Client: What is the target?

Consultant: A GIY-YIG nuclease family protein from Rhodobacterales, possibly just one domain of it.

Client: Here is its sequence: MTATALYRHYDADGALLYVGVTCDPCRRIAQHESGSSWYTQVASVEVQWFDAREIAIAAERYWISEHNPVHNKNHKTAPVSDHGFLCAEIAAFAAEVVDFGKRHGLKPSTIMQNACLNGKSWNAIVSGKDLTMGTASRARSWMRERDREERAAGKAGAA

And the starting 90-residue minibinder: DTHTFKVEFGGWTFTVTQEKTDDGYKVKFKARNKDDDDVIEVEIDATVKTYWLRLQKDGDDILATITFILIDGEEREIVLTLPKKKEDDQ

Predicted structure:
């Protein structure tokens, strides 16, 4: 499995210009610099690494749908938070929950209900509202334990 | 177990080395100027749950911000100013 980066380009005013994923940020950002007309507007880049490409793609889809980057051709209108750093963490967490849900046939709100006894927190998280560190930690721990349990059940089923 | 990532921005090459531990990551950050052999290294003296890197143009300099979330969920930052070039070499 190849670690994959989610990267975000911003202009000098903090507007989100473009979101992408790559296993090679060095090469991909250089391609934008030479080949994308909007790159002259770029004043900053934010990079976060994920352990698997599928998770980075889920985070990319979340960022595009929720933050409407100027150059990604996103059709969804979503409120944009001024919490740049916190928004990035919320997006990464949301992508983890979505990916887990796909693997286990669960809705994200069901995951949050089971992990944190608060299914309503999913709506707050994807709306760009607060995500507490305790909530994120509990949800991640629950998801990890569930994966462990399913591996054990798969072994027992091989009679 | 240990992965190395690179990104280039503003004439600097940034190398991130992460080592997975039982509860998170140990992370080292290295920045090298493309035109010089200047190397700046930062090692986060704690295990982190997650981290990210922001590289921002600040005049001729690059402002590098490493943001990380500790095991207990607390957020920390390390901020570096990476100069364009040494003034006496112009």
């Amino acid at each position: 499995m190849t670690a994959t980066a989610l990267y975000r380009h911003y202009d000098a005013d903090g507007a989100l210009l473009y979101v992408g994923v790559t296993c090679d940020p060095c090469r991909r950002i250089a391609q934008h610099e030479s080949g994308s007309s909007w790159y002259t507007q770029v004043a900053s880049v934010e990079v976060q690494w994920f352990d698997a490409r599928e998770i980075a793609i889920a985070a990319e889809r979340y960022w595009i749908s929720e933050h409407n980057p100027v150059h990604n051709k996103n059709h969804k209108t979503a409120p944009v938070s001024d919490h740049g750093f916190l928004c990035a963490e919320i997006a990464a967490f949301a992508a983890e929950v979505v990916d887990f849900g796909k693997r286990h046939g669960l809705k994200p709100s069901t995951i949050m209900q089971n992990a944190c006894l608060n299914g309503k927190s999913w709506n707050a998280i994807v709306s760009g509202k607060d995500l507490t560190m305790g909530t994120a930690s509990r949800a991640r721990s629950w998801m990890r334990e569930r994966d462990r349990e399913e591996r054990a059940a798969g072994k027992a089923g091989a009679a | 177990d240990t992965h190395t990532f690179k990104v280039e921005f503003g004439g600097w090459t940034f190398t991130v080395t992460q080592e997975k531990t039982d509860d998170g990551y140990k992370v080292k950050f290295k920045a090298r100027n493309k035109d010089d052999d200047d190397v700046i290294e930062v090692e986060i003296d704690a295990t982190v749950k997650t981290y990210w890197l922001r590289l921002q143009k600040d005049g001729d300099d690059i402002l590098a911000t490493i943001t990380f979330i500790l095991i207990d969920g607390e957020e920390r930052e390390i901020v570096l100013t990476l100069p364009k070039k040494k003034e006496d070499d112009q």

Where does it sit?

Consultant: Its fifth strand pairs with the target strand running from Ala43 to Trp49, while its first strand reaches the target's helical Pro25 and Cys26. Every structure and binding outcome here is computed, not measured.

Client: Does V39T hurt binding?

Consultant: No, predicted binding is essentially unchanged. This binder loop position makes no lasting target contact as valine or threonine. The starting design remains the running best.

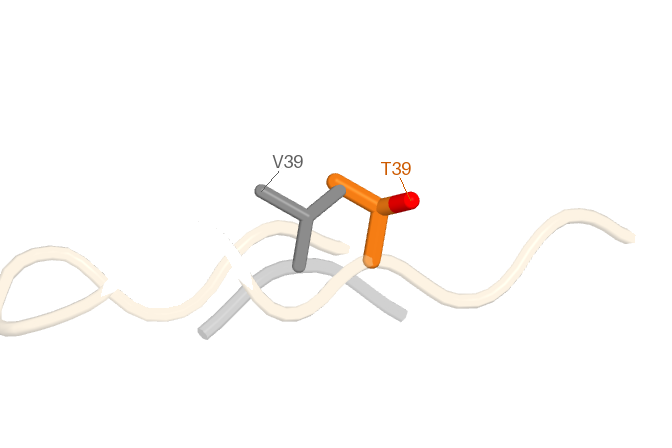
V39T, with no target residue near enough to draw; close-ups show old side chains gray, new ones orange and target residues blue. Here and below, any dashes link polar atoms that lie close in one sampled model; the text counts only contacts that most of the models share.

Client: Does Q18R with D36T strengthen the binder's hold?

Consultant: No, modelled binding stays roughly where it was, so neither is kept. On the binder's second strand, Gln18 only grazes the target's Asp51, whereas arginine forms a salt bridge with it. Solvent exposure may make that charge pair worth little. Binder loop position 36 stays out of contact.

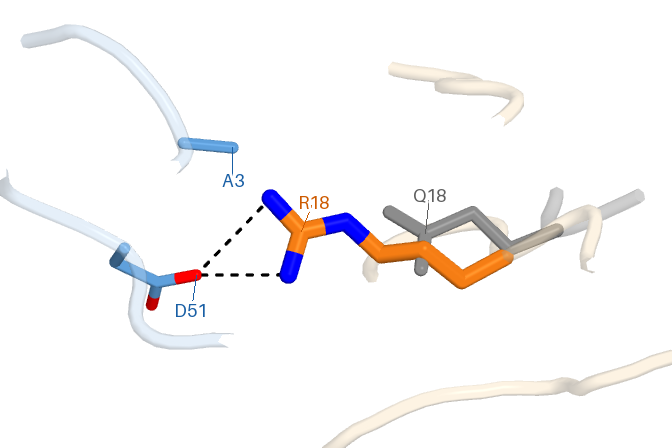
Q18R with the target's Ala3 and Asp51.

Client: Does K57V with T67V make the association less stable?

Consultant: Yes, it is predicted to be less stable, and both are dropped. Valine keeps Lys57's backbone pairing with the target's Ala43, but loses its packing there and its hydrogen bond to the target's Val42 backbone. Binder position 67, on the sixth strand, makes no steady contact either way, though it could affect the fold. Either mutation may be responsible.

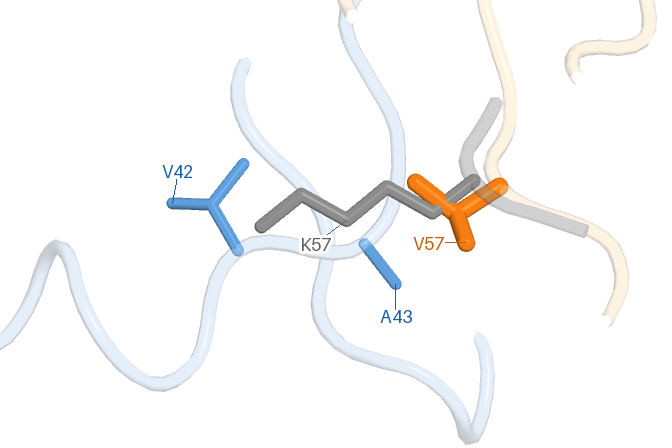
K57V with the target's Val42 and Ala43.

Client: Judge Y25I: does binding drop?

Consultant: No, the prediction holds steady, and the running best stands. Isoleucine on the binder's third strand cannot make Tyr25's hydrogen bond to the target's Asp51. The binder's Lys20 picks up a salt bridge to that aspartate, perhaps compensating.

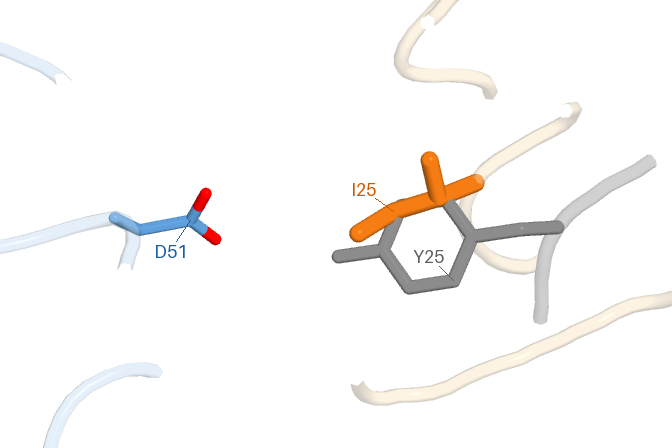
Y25I with the target's Asp51.

Client: Would V16I count as affinity-maturing?

Consultant: No, predicted affinity stays flat, so it is not kept. Both side chains pack from the binder's second strand against the target's Trp49. The binder's Trp52 loses its contacts with the target's Glu46, while the binder's Arg54 moves against that glutamate, with no apparent net cost.

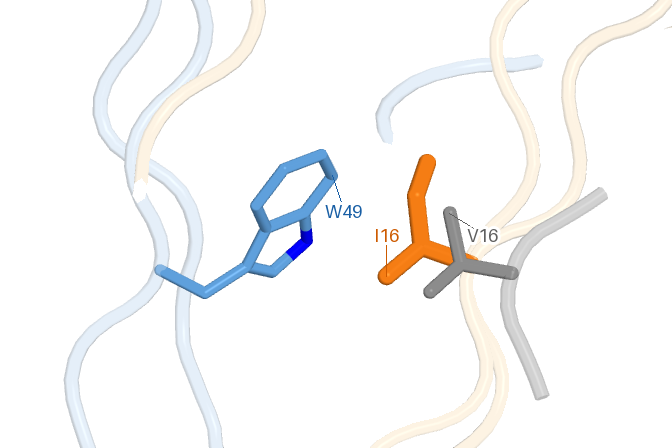
V16I with the target's Trp49.

Client: Does E8L with Y51W hurt binding?

Consultant: Yes, it hurts predicted binding, and both are discarded. Leucine still touches the target's Cys26, and tryptophan still meets the target's Trp49. However, the pose shifts, bringing the binder's Glu87 near the target's like-charged Glu33. The bulkier ring might force that shift, but its effect is not isolated.

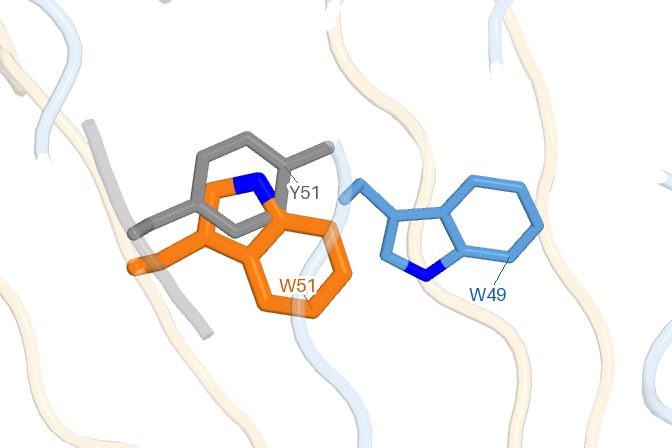
Y51W with the target's Trp49.

Client: Does K6R with L53W strengthen the hold?

Consultant: No, computed binding gets weaker, so neither stays. Arg6 keeps the lysine's packing on the target's Cys26 and adds a backbone hydrogen bond. Trp53 keeps the leucine's backbone pairing with the target's Val47 and adds packing against that residue and Trp49. These gains don't explain the decline, though tryptophan may be too bulky here.

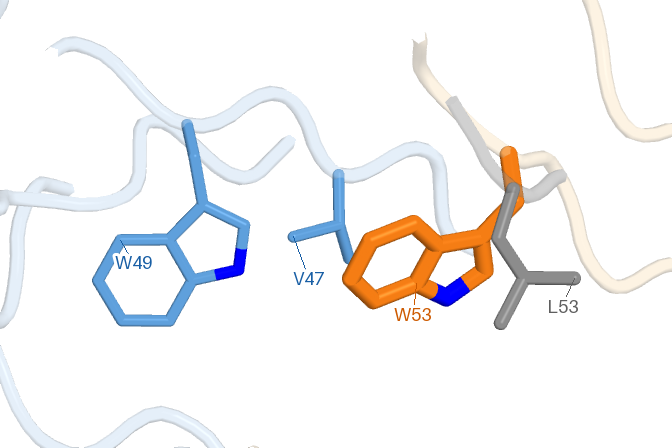
L53W with the target's Val47 and Trp49.

Client: Does T4H with D35K make the association less stable?

Consultant: No, it is predicted to become more stable, and this becomes the running best. Position 4 is on the binder's first strand and 35 is in a loop. Neither has a steady target contact before or after, so contacts don't explain the gain.

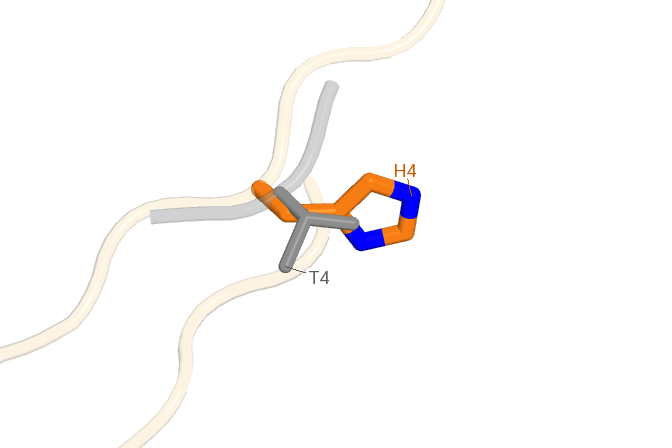
T4H, with no target residue near enough to draw.

Client: Judge D36T alone: does binding drop?

Consultant: No, it holds steady in the model, and is not kept. Removing this binder loop's charge creates no target contact, consistent with the earlier step that included it.

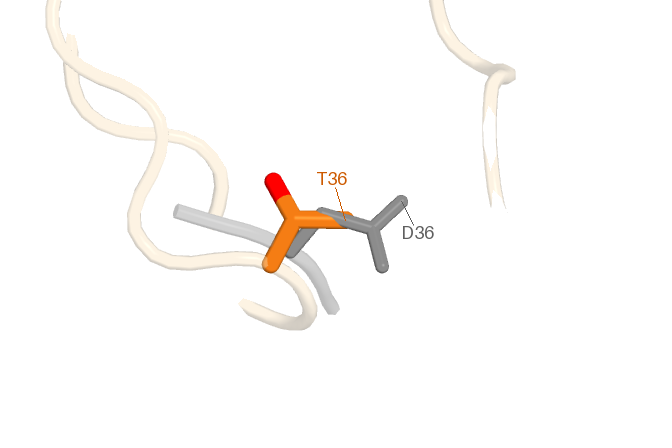
D36T, with no target residue near enough to draw.

Client: Would L55K mature affinity?

Consultant: No, it sharply erodes predicted affinity and is rejected. The binder's Leu55 pairs backbones with the target's Val45 and packs against it. With lysine, no reliable bound arrangement emerges, probably because a charge is costly to bury against that nonpolar side chain.

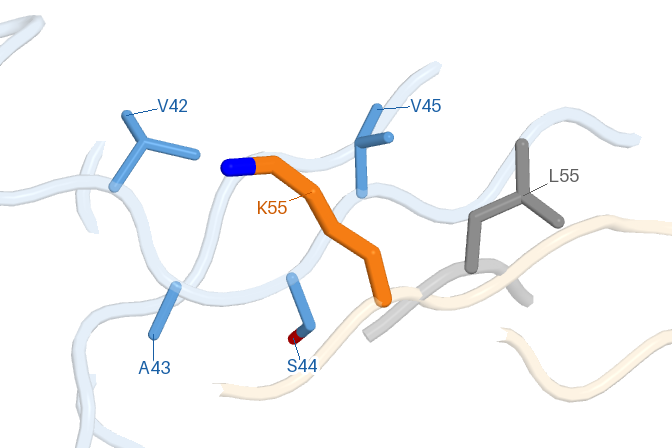
L55K with the target's Val42, Ala43, Ser44 and Val45.

Client: Does F9Y with R54K hurt binding?

Consultant: Yes, modelled binding suffers, and both are dropped. The binder's Phe9 lies across the target's Val42 through Val45. Tyrosine hydrogen-bonds to the target's Ala43 backbone but packs only on Val45. Lys54 packs on the target's Glu46, which arginine only brushed, while the binder's Trp52 loses its hydrogen bond there. Reduced ring packing is a plausible cause, though the mutations aren't separated.

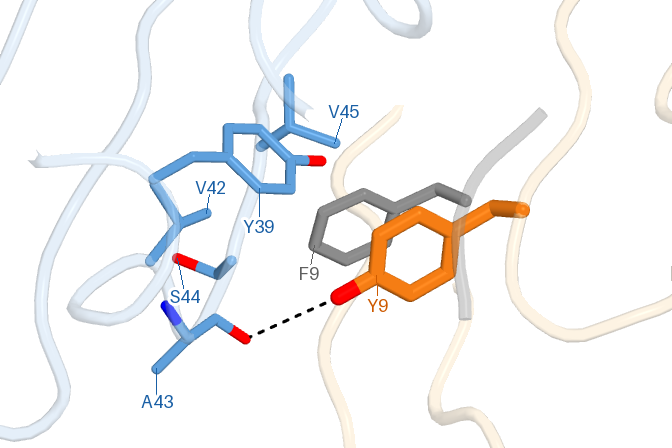
F9Y with the target's Tyr39 and Val42 through Val45.

Client: Does E8L with T50S strengthen the hold?

Consultant: No, predicted binding weakens, so the running best stands. Leu8 still meets the target's Cys26, but Ser50 loses the hydrogen bond that the binder's Thr50 makes to the target's Gln48. The binder's Val7 also trades the target's Pro25 for Val47. Both variants carrying E8L fare worse, but it never appears alone.

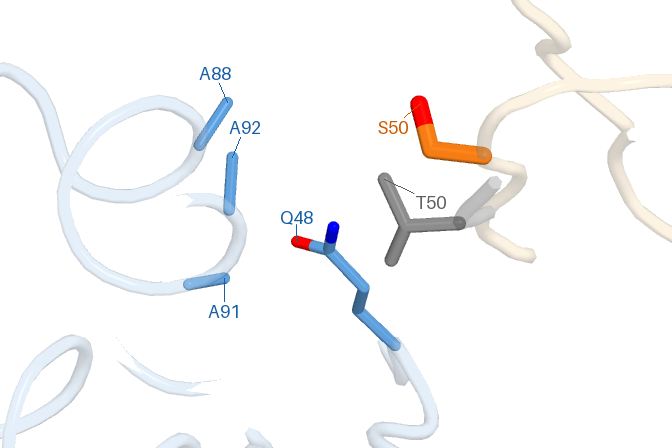
T50S with the target's Gln48, Ala88, Ala91 and Ala92.

Client: Does reverting with K35D make the association less stable?

Consultant: No, computed stability is about the same, and Lys35 stays. Neither charge on this binder loop engages the target. That points to His4 as the source of the earlier gain, presumably through an indirect effect.

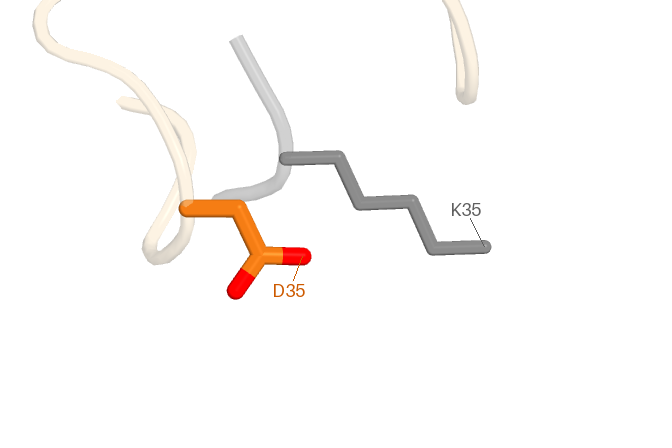
K35D, with no target residue near enough to draw.

Client: Judge F9L with T50A: does binding drop?

Consultant: Yes, it drops steeply in the prediction, and both are rejected. Leucine gives up Phe9's packing across the target's Val42 through Val45 and merely grazes its Tyr39. Alanine has no hydroxyl to bond with the target's Gln48. Both losses may matter, since other steps altering either position also fare worse.

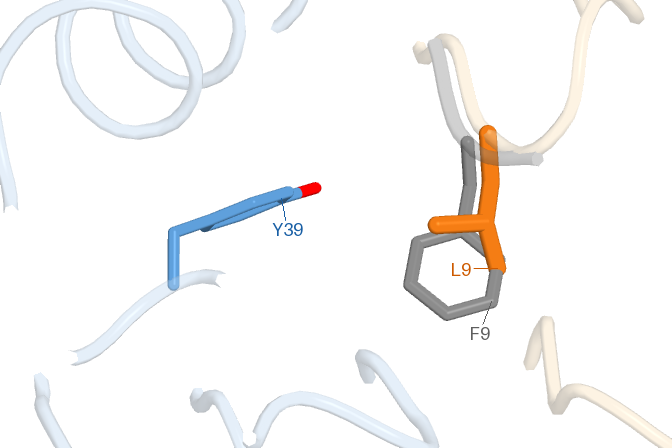
F9L with the target's Tyr39, the old binder laid onto the new pose.

Client: Would F5Y with L53I be affinity-maturing?

Consultant: Yes, predicted affinity improves, making this the running best. Tyr5 keeps the phenylalanine's packing on the target's Ala3 and Trp49. Ile53 keeps the backbone pairing with the target's Val47 and, unlike leucine, packs on Trp49. The binder's Arg54 also reaches the target's Tyr10. Isoleucine suits strands and is much smaller than the tryptophan tried earlier, which may help, but neither mutation can take sole credit.

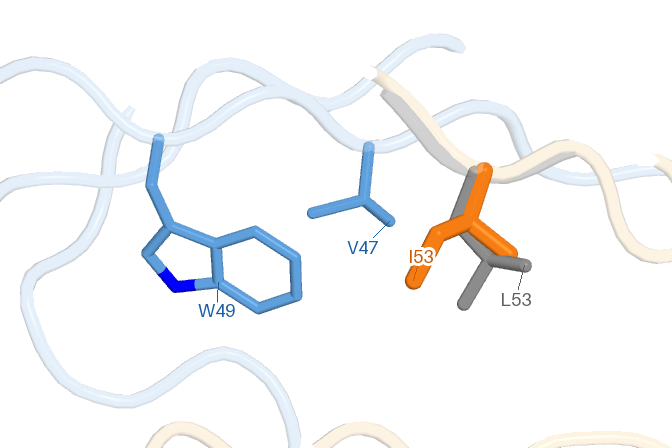
L53I with the target's Val47 and Trp49.

Client: Does Y51S with R54Y hurt binding?

Consultant: Yes, it badly hurts modelled binding, so neither is kept. Serine barely reaches the target's Trp49, where the binder's Tyr51 packed. Tyr54 retains the arginine's contacts with the target's Tyr10, Ser44 and Glu46, but puts no positive charge beside that glutamate. Lost aromatic packing seems the likelier cause, though lost charge may contribute.

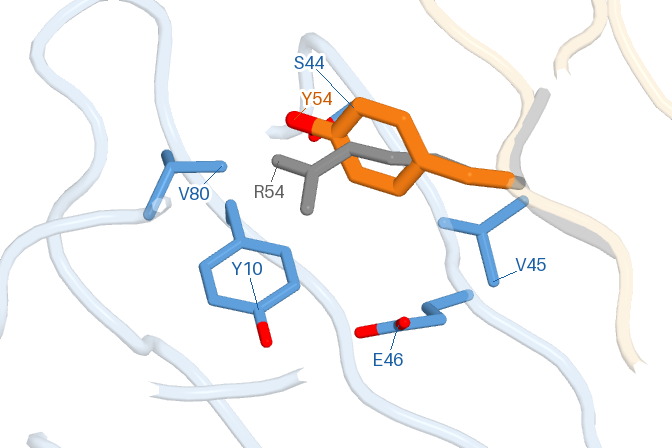
R54Y with the target's Tyr10, Ser44 and Glu46, the old binder laid onto the new pose.

Client: Does V7K with E8R strengthen the hold?

Consultant: No, predicted binding is far weaker, with no dependable pose, and both are discarded. In the running best, the binder's Val7 sits against the target's Pro25 and Val47, and its Glu8 against the target's Cys26. Long, positively charged side chains probably suit this nonpolar patch poorly, although their individual effects are unknown.

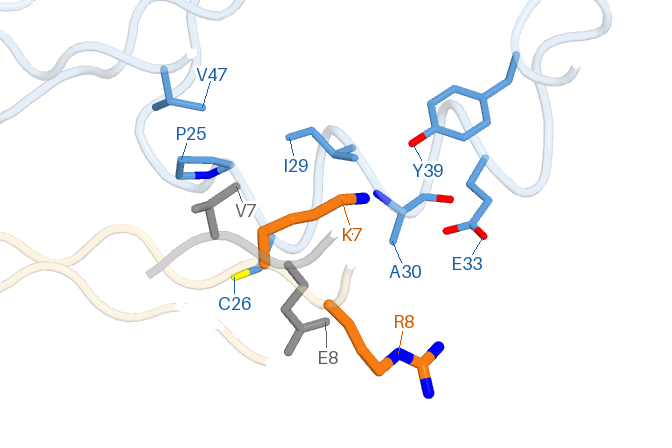
V7K and E8R laid onto the earlier pose, with target residues including Pro25, Cys26 and Val47.

Client: Does L55I make the association less stable?

Consultant: No, it is computed to become more stable, and it becomes the running best. Isoleucine keeps both the backbone pairing and the packing with the target's Val45. The binder's Lys57 loses its hydrogen bond to the target's Val42, which therefore looks dispensable. No new contact explains the gain; isoleucine may steady the strand while staying nonpolar, unlike lysine.

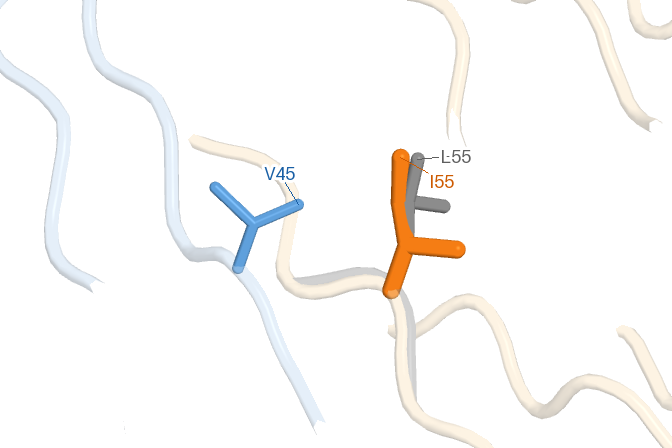
L55I with the target's Val45, the old binder laid onto the new pose.

Client: Which design is best overall?

Consultant: That one, carrying T4H, F5Y, D35K, L53I and L55I. It is predicted to bind far better than the start, with a confidently modelled interface.

Its sequence is: DTHHYKVEFGGWTFTVTQEKTDDGYKVKFKARNKKDDDVIEVEIDATVKTYWIRIQKDGDDILATITFILIDGEEREIVLTLPKKKEDDQ

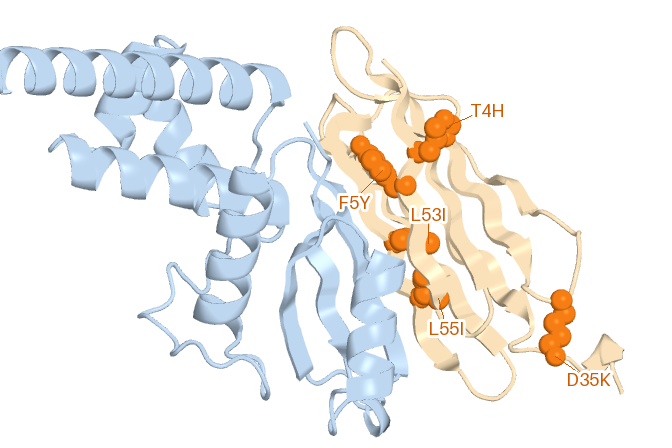
The final complex, with the target pale blue, the binder pale orange and side chains that differ from the start as orange spheres.

Client: So what does this target want from a binder?

Consultant: The predictions favor a strand whose positions 53, 55 and 57 pair with the backbone of the target's Val47, Val45 and Ala43. Isoleucine is favored at 55 and, with Tyr5, at 53. Around that strand they favor nonpolar packing: binder Phe9 over the target's Val42 through Val45, binder Val7 against the target's Pro25 and Val47, and binder tyrosines 5 and 51 against the target's Trp49.

The binder's Thr50, bonding to the target's Gln48, and its Arg54, beside the target's Glu46, look worth keeping, as do Glu8, Lys57 and the unexplained His4. Changing contacts with the target's Asp51 or the binder loop positions tried makes little predicted difference.

Above all, the predictions argue against lysine at binder position 55. On evidence from paired mutations, they also disfavor positive charges at 7 and 8, smaller side chains at 9, 50 and 51, and tryptophan at 51 or 53.